# Side-chain replacements in a nanobody modelled against a plant protein kinase

The target was a non-specific serine/threonine protein kinase from Pentapetalae, possibly a single domain of it.

Target sequence: MISIQVLDQVTNHFSDNNVSGRGGFGIVYKGELHDGTLVAVKRMKSDAMGTKGMKEFRAEIEVLTKVRHRHLVALLGYCIDGNDRLLVYEYMQQGTLSQHLFDWRGLQFHPLSWKQRVSIALDVGRGVEYLHTLAQQSFIHRDLKSANILLDDDLRAKVADFGLVKIVLKGKYSVDTRLAGTFGYLPPEYAGENFHVPLFFFFIF

Starting nanobody (numbered sequentially, not by an antibody scheme): EVQLVESGGGLVQAGESLRLSCAASGSIFINAPMGWYRQPPGKQREGVAAIIGYNHTEYAESVKGRFAISKANAKNTVYLQMNSLRPEDTAVYYCKVVQGGREYWGQGTQVTVSS

Folding the sequences together gives this model.
Amino acid sequence: MISIQVLDQVTNHFSDNNVSGRGGFGIVYKGELHDGTLVAVKRMKSDAMGTKGMKEFRAEIEVLTKVRHRHLVALLGYCIDGNDRLLVYEYMQQGTLSQHLFDWRGLQFHPLSWKQRVSIALDVGRGVEYLHTLAQQSFIHRDLKSANILLDDDLRAKVADFGLVKIVLKGKYSVDTRLAGTFGYLPPEYAGENFHVPLFFFFIF
Amino acid sequence: EVQLVESGGGLVQAGESLRLSCAASGSIFINAPMGWYRQPPGKQREGVAAIIGYNHTEYAESVKGRFAISKANAKNTVYLQMNSLRPEDTAVYYCKVVQGGREYWGQGTQVTVSS
Repeated sequence: MISIQVLDQVTNHFSDNNVSGRGGFGIVYKGELHDGTLVAVKRMKSDAMGTKGMKEFRAEIEVLTKVRHRHLVALLGYCIDGNDRLLVYEYMQQGTLSQHLFDWRGLQFHPLSWKQRVSIALDVGRGVEYLHTLAQQSFIHRDLKSANILLDDDLRAKVADFGLVKIVLKGKYSVDTRLAGTFGYLPPEYAGENFHVPLFFFFIF
Repeated sequence: EVQLVESGGGLVQAGESLRLSCAASGSIFINAPMGWYRQPPGKQREGVAAIIGYNHTEYAESVKGRFAISKANAKNTVYLQMNSLRPEDTAVYYCKVVQGGREYWGQGTQVTVSS
């Protein structure tokens, strides 16, 4: 949908000064559209372009084209050009929750208040609940952790990184969906049904 | 690899101001948490100020209202404006950056406040 030439322009030629994240998946750049709108451009690393990486790239697009929620990071576009695979998201200016929860040893700082942490947990829970209760299909996020929770200017949270989301058709569930990332969970046998709902109130703060 | 160099320290009289700079070389993520620590003579290193994300700042109580942390992403530089300095602010000041699960520290700059 979006040309590589446009993404090159809005990221100042994929400048090192525009990098907001780096990992096994590739590199995330901050970009700015002509109207001043900020975007995040995720460029997939070439060695992440194996069968697993391509499956995750397609899954991310498939999930995010079917969902829209205030607590899920919005996909604004994507690019496929030769061997380049890029995803374009809304930009979350305050970074990841993990960056705010990092232990600043010796500082005794409390960078997020109790009220802010509860608000963030509720934001995440609402996003996850939306994914689980969609009318036609359910989406199970299997890697929910603080690094996949992004914060906006008001410290409101949105869930990101949907490449590991499992798509479950209504009326059919998998035992593997009981696995939770950094959040607590209840086993399926406790619920008496073959699906999970993450218990965001059972988070360990 | 990230390398941090502090500058702007020196000898000043109580009540004066100093501005510390921490220039980073290498790749610094735009929203990487950054902060300042200090080690007073004969004491353990203690936190002074941190900036997390775009503009979320935190301060030690002893410096709140007197010190201000800021950053210039285009220059890969974090600043500490220190106003109304007191002899108790005498310390070696260190810059810290956290990214990729690692802590990066500068070598420190001396600040001495005479009475």

Nothing was measured in the laboratory: all structures and all effects on binding were computational predictions.

## 1. Design N55G

Replacing N55 in CDR2 with glycine was predicted to weaken binding. The asparagine had hydrogen-bonded to Q94 in a target loop, whereas glycine made no lasting contact. The binder's H56 also lost its bond to target H100, although its Y54 gained one to target K30. The amide probably helped to hold CDR2 in place. The starting sequence remained the template.

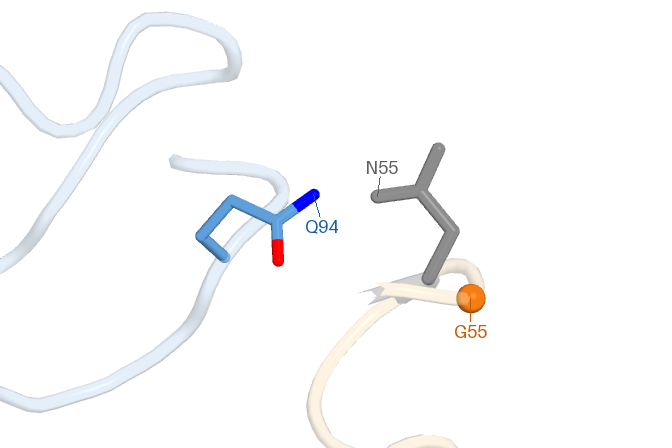
N55G beside target Q94, with the old side chain in gray, the new one in orange and target residues in blue. These views use one predicted model apiece and draw its polar contacts as dashes; the text follows the consensus of the predictions, so the two can differ.

## 2. Design I30T

The CDR1 replacement I30T was predicted to be strongly deleterious and was discarded. Isoleucine had rested against target N18, V19 and K30 and shared a main-chain hydrogen bond with V19. The variant could not be placed reliably, so its contacts were unknown. Threonine keeps the β-branch but is smaller and more polar, and presumably covered this patch less well.

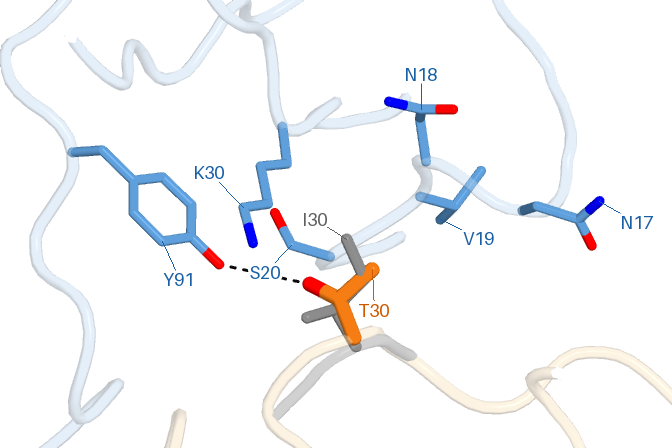
I30T with target N17, N18, V19, S20, K30 and Y91.

## 3. Design N55H

With N55H, the modelled interface deteriorated. Histidine only grazed target Q94, to which asparagine had been hydrogen-bonded, and the bonds from binder N31 to target Y91 and from binder H56 to target H100 disappeared. As both glycine and histidine failed to substitute, the site appeared to need the particular reach and geometry of the amide. N55 was retained.

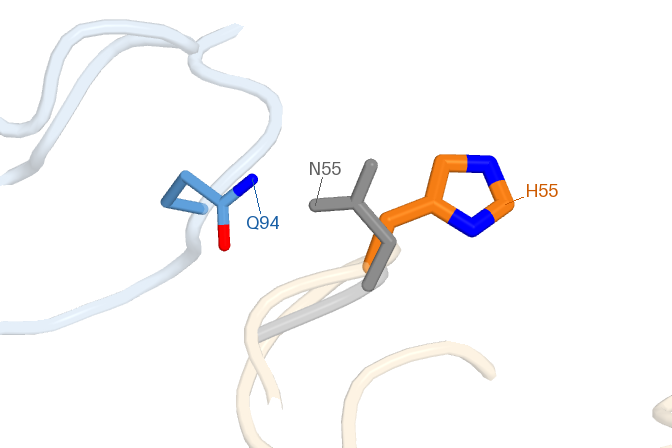
N55H beside target Q94.

## 4. Design Y54S with V98T

Together, Y54S in CDR2 and V98T in CDR3 were predicted to be neutral. Serine gave up the tyrosine's packing against target Q93, but preserved the backbone hydrogen bonds to Q93 and Q94 and added another bond to Q94. Threonine touched target F102 as valine had, while binder P33 and K96 lost contact with target W104. The aromatic ring seemed dispensable, though opposing effects could have cancelled. Neither replacement was adopted.

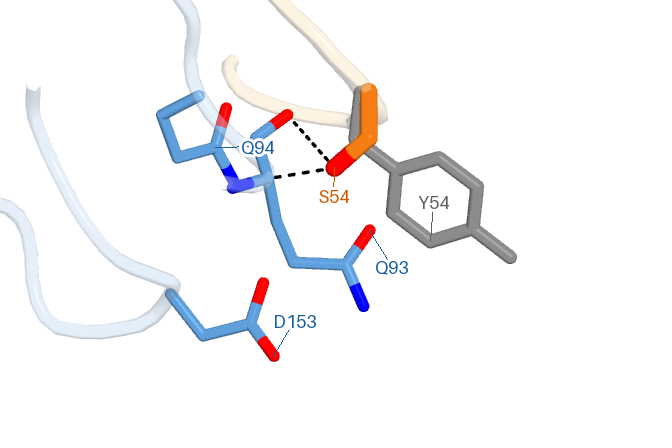
Y54S with target Q93, Q94 and D153.

## 5. Design P33L

P33L, in CDR1, ranked worse than the template and was dropped. Proline had lain against target Q99 and W104, and the leucine variant gave no dependable model of the complex. The larger side chain may have fitted poorly, or the loop may have needed the backbone restraint of the proline ring.

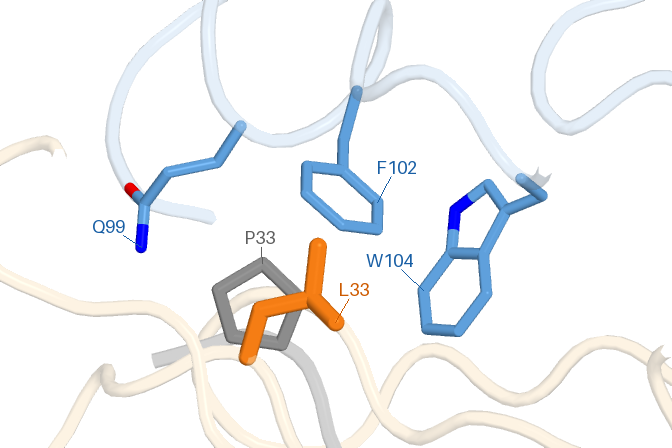
P33L with target Q99, F102 and W104.

## 6. Design I52H

Introducing I52H into CDR2 was predicted to weaken binding severely. Isoleucine had nestled among target Q99, H100, W104 and P111, and with histidine the binder's position became uncertain. A flat, polar ring was plausibly a poor match for a site that a branched aliphatic group had filled. The template kept I52.

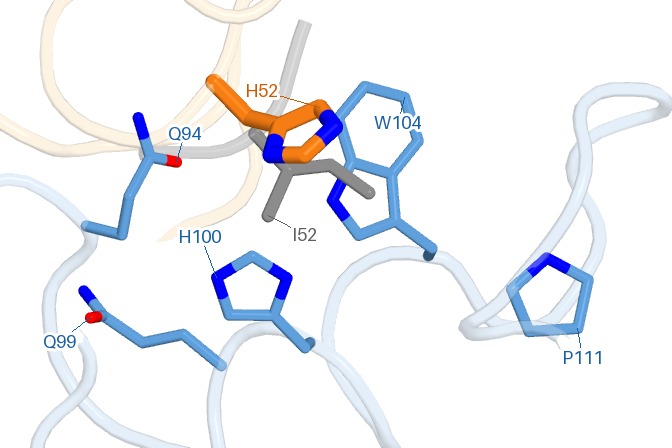
I52H with target Q94, Q99, H100, W104 and P111.

## 7. Design I28W

The CDR1 replacement I28W left the ranking essentially unchanged. Isoleucine had made no persistent contact, and even tryptophan merely brushed target V19. Elsewhere, binder I30 gained contact with target S20, and binder A50 lost contact with target F109. Position 28 apparently lay too far out for bulk to help, and the replacement was not kept.

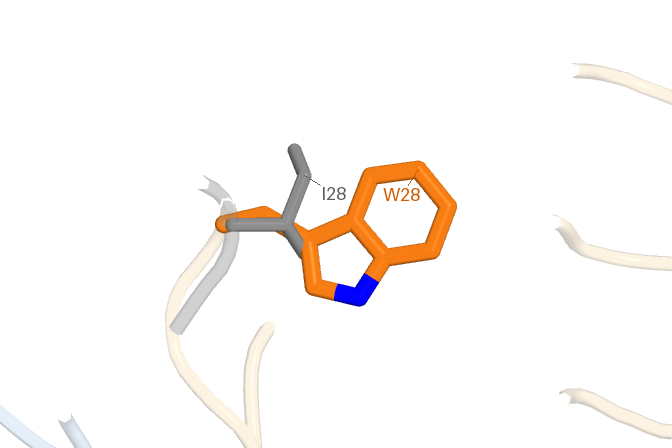
I28W, with no target residue near enough to be drawn.

## 8. Design Y54G

Y54G was predicted to be highly deleterious, and the template stood. Tyrosine had leaned on target Q93 while its backbone bonded to Q93 and Q94; the glycine variant had no trustworthy placement. Since serine had been tolerated alongside V98T, loss of the ring was an unlikely explanation. More probably, glycine's flexibility loosened the backbone that presented those bonds.

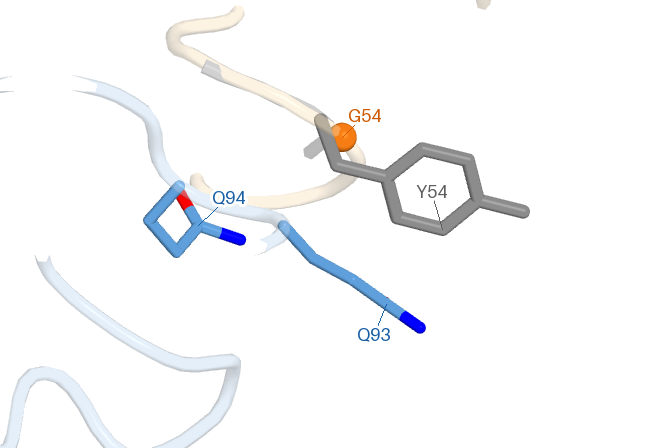
Y54G with target Q93 and Q94.

## 9. Design Y54E

Y54E was predicted to strengthen binding. Glutamate preserved the tyrosine's backbone bonds and its contact with target Q93, and added a salt bridge to target K30 together with a hydrogen bond and packing against target Y91. Binder N55 also gained a backbone bond to target Q94. The likely advantage was a carboxylate able to pair with both a lysine and a tyrosine hydroxyl. This design became the template.

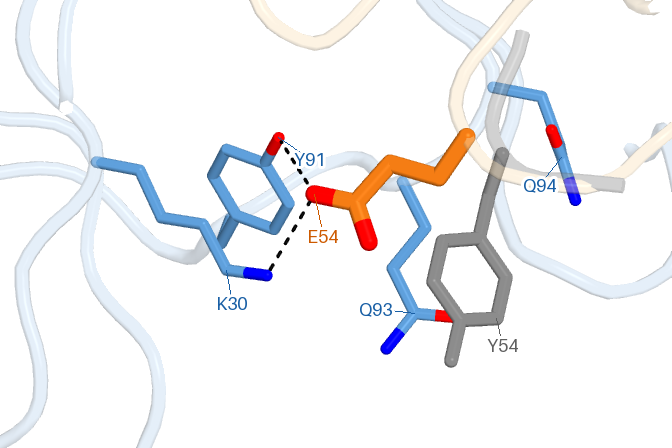
Y54E with target K30, Y91, Q93 and Q94.

## 10. Design H56Y

The CDR2 replacement H56Y ranked far below the new template and was set aside. Histidine had hydrogen-bonded to target H100, fitted against H100 and L155, and bonded through its backbone to target Q94. No reliable arrangement emerged for tyrosine, whose longer side chain may have crowded the site while removing the ring nitrogens available for hydrogen bonding.

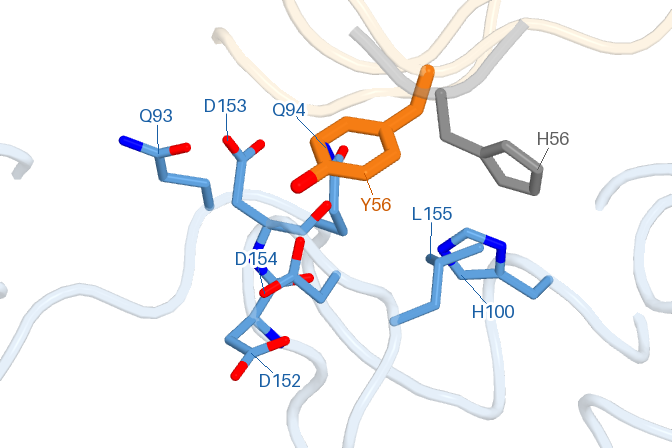
H56Y, superimposed on the earlier design's pose, with target Q93, Q94, H100, D152, D153, D154 and L155.

## 11. Design E58T

The modelled interface improved with E58T, in CDR2. Both residues lay against target F109 and P111, so the contacts did not explain the gain. One possibility was that a compact, uncharged side chain suited these nonpolar neighbours better than a carboxylate, which is costly to shield from water. T58 entered the template.

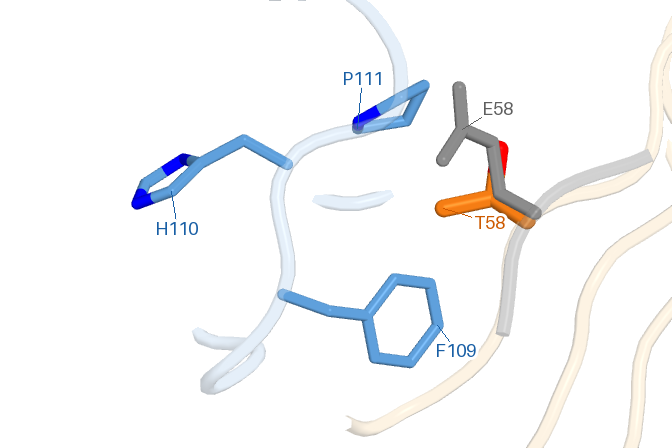
E58T with target F109, H110 and P111.

## 12. Design F29M with G35V

The paired CDR1 replacements F29M and G35V were predicted to be beneficial. Methionine kept the phenylalanine's contacts with target V19, G21 and R22, but not S20. Glycine had scarcely reached target W104, whereas valine settled against target F102, as did binder P33.

Binder Y37, A50 and I52 lost contact with W104, and framework residues R45 and G47 gained backbone bonds to target Q108 and L107, respectively. This suggested a rearrangement around the target segment from F102 to Q108, but neither replacement could be credited separately. Both were carried forward.

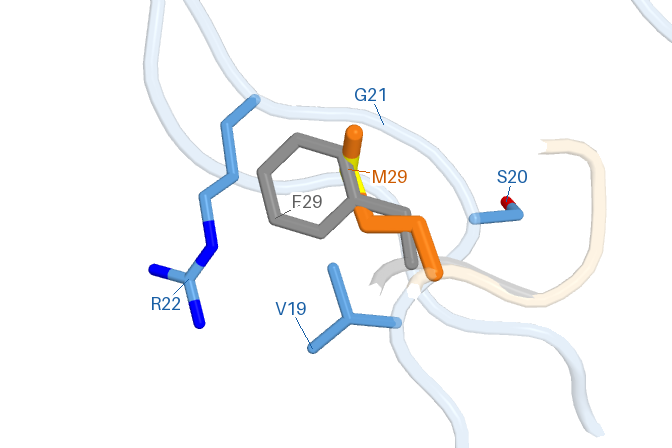
F29M with target V19, S20, G21 and R22.

## 13. Design G53I

G53I, in CDR2, was predicted to weaken binding greatly and was rejected. Glycine had only skimmed target Q93 and Q94, and the isoleucine variant could not be positioned with confidence. Sparse contacts evidently did not imply spare room: glycine may have allowed the close approach, or the loop conformation, on which the neighbouring backbone bonds depended.

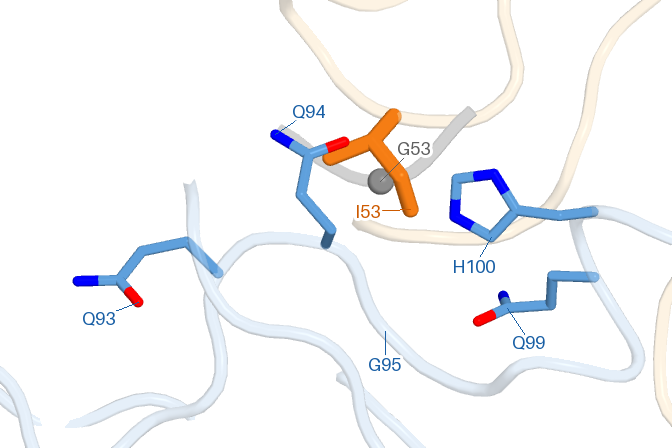
G53I with target Q93, Q94, G95, Q99 and H100.

## 14. Design T58D

With T58D, the modelled interface deteriorated sharply. Aspartate still touched target F109 and bonded to the backbone of target H110, but lost threonine's contact with P111. A few packing contacts appeared elsewhere, while the backbone bonds from binder R45 and G47 vanished.

Both acidic residues had now ranked below threonine here. Aspartate, being shorter than glutamate, may have held its charge especially close to the nonpolar surface. T58 stayed.

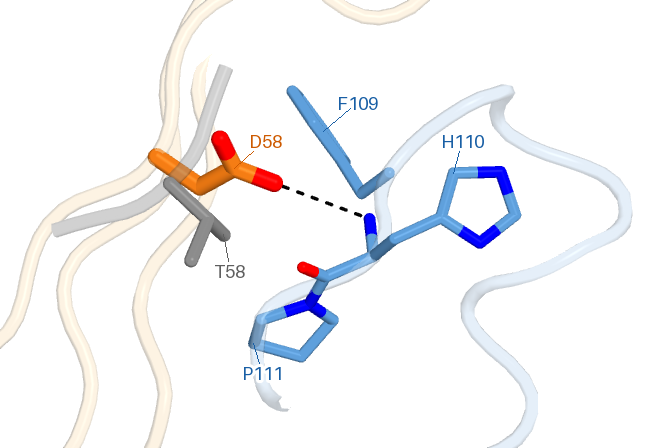
T58D with target F109, H110 and P111.

## 15. Design I30L with H56Q

Combining I30L and H56Q ranked much worse than the template. Leucine reproduced all of isoleucine's contacts, with target N18, V19, S20 and K30. Glutamine touched target Q94 and L155, but lost histidine's hydrogen bonds to target Q94, H100 and the backbone of P111. The binder's framework contacts also shifted. These losses pointed towards H56Q, although the two effects were not separated. Neither replacement was kept.

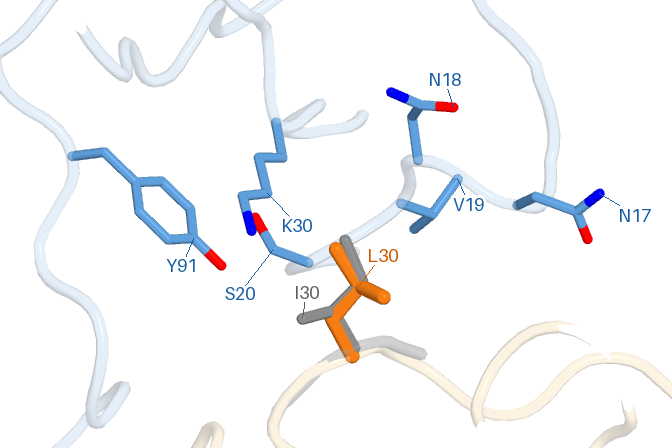
I30L with target N17, N18, V19, S20, K30 and Y91.

## 16. Design E54I

E54I was predicted to be deleterious. Isoleucine maintained the backbone bonds to target Q93 and Q94 and rested against both, but forfeited the salt bridge to target K30 and the hydrogen bond to target Y91. Binder N31 bonded to Y91 instead, while R45, G47 and N55 lost backbone bonds. Nonpolar packing apparently could not replace the carboxylate, and E54 was retained.

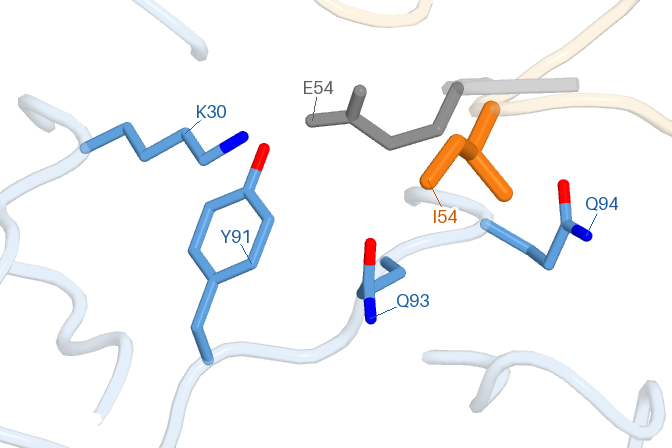
E54I with target K30, Y91, Q93 and Q94.

## 17. Design E54Y

Restoring the original tyrosine through E54Y was predicted to weaken binding. The backbone bonds and the contact with target Q93 survived, but the interactions with target K30 and Y91 did not, and binder N31 again bonded to Y91. Glutamate had thus outranked tyrosine in two backgrounds, supporting a role for the charge pair. The template was unchanged.

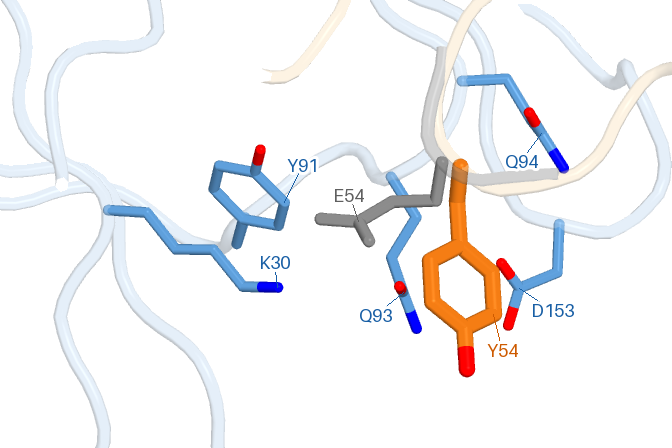
E54Y with target K30, Y91, Q93, Q94 and D153.

## The final design and the preferences of the target

The best design overall was design 12, carrying F29M, G35V, Y54E and E58T. It ranked far better than the starting nanobody, and its interface was predicted with confidence.

Final sequence: EVQLVESGGGLVQAGESLRLSCAASGSIMINAPMVWYRQPPGKQREGVAAIIGENHTTYAESVKGRFAISKANAKNTVYLQMNSLRPEDTAVYYCKVVQGGREYWGQGTQVTVSS

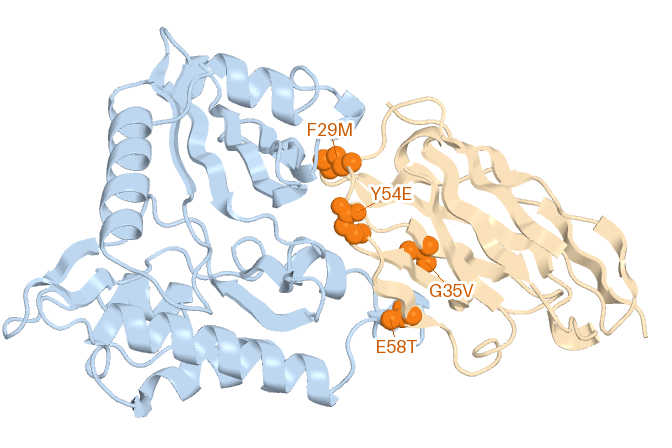
The final complex, with the target in pale blue, the binder in pale orange and the side chains that differ from the start as orange spheres.

The predictions favoured a CDR2 held closely against target Q93 and Q94 by backbone hydrogen bonds. Within it, they preferred an aliphatic I52 against target Q99, H100, F102 and P111; glycine at 53; glutamate at 54 for target K30 and Y91; asparagine at 55 for target Q94; histidine at 56 for target H100 and L155; and a small, uncharged threonine at 58 over target F109 and P111.

In CDR1, they favoured nonpolar side chains: I30 beside target V19, P33 against target Q99 and F102, and M29 and V35, which were supported only as a pair. Framework backbone bonds to target L107 and Q108 extended the modelled interface.

The predictions argued against threonine at binder position 30, leucine at 33, histidine at 52, bulk at 53, glycine at 54, glycine or histidine at 55, tyrosine and possibly glutamine at 56, and acidic residues at 58. Extra bulk at the peripheral position 28 brought no predicted benefit.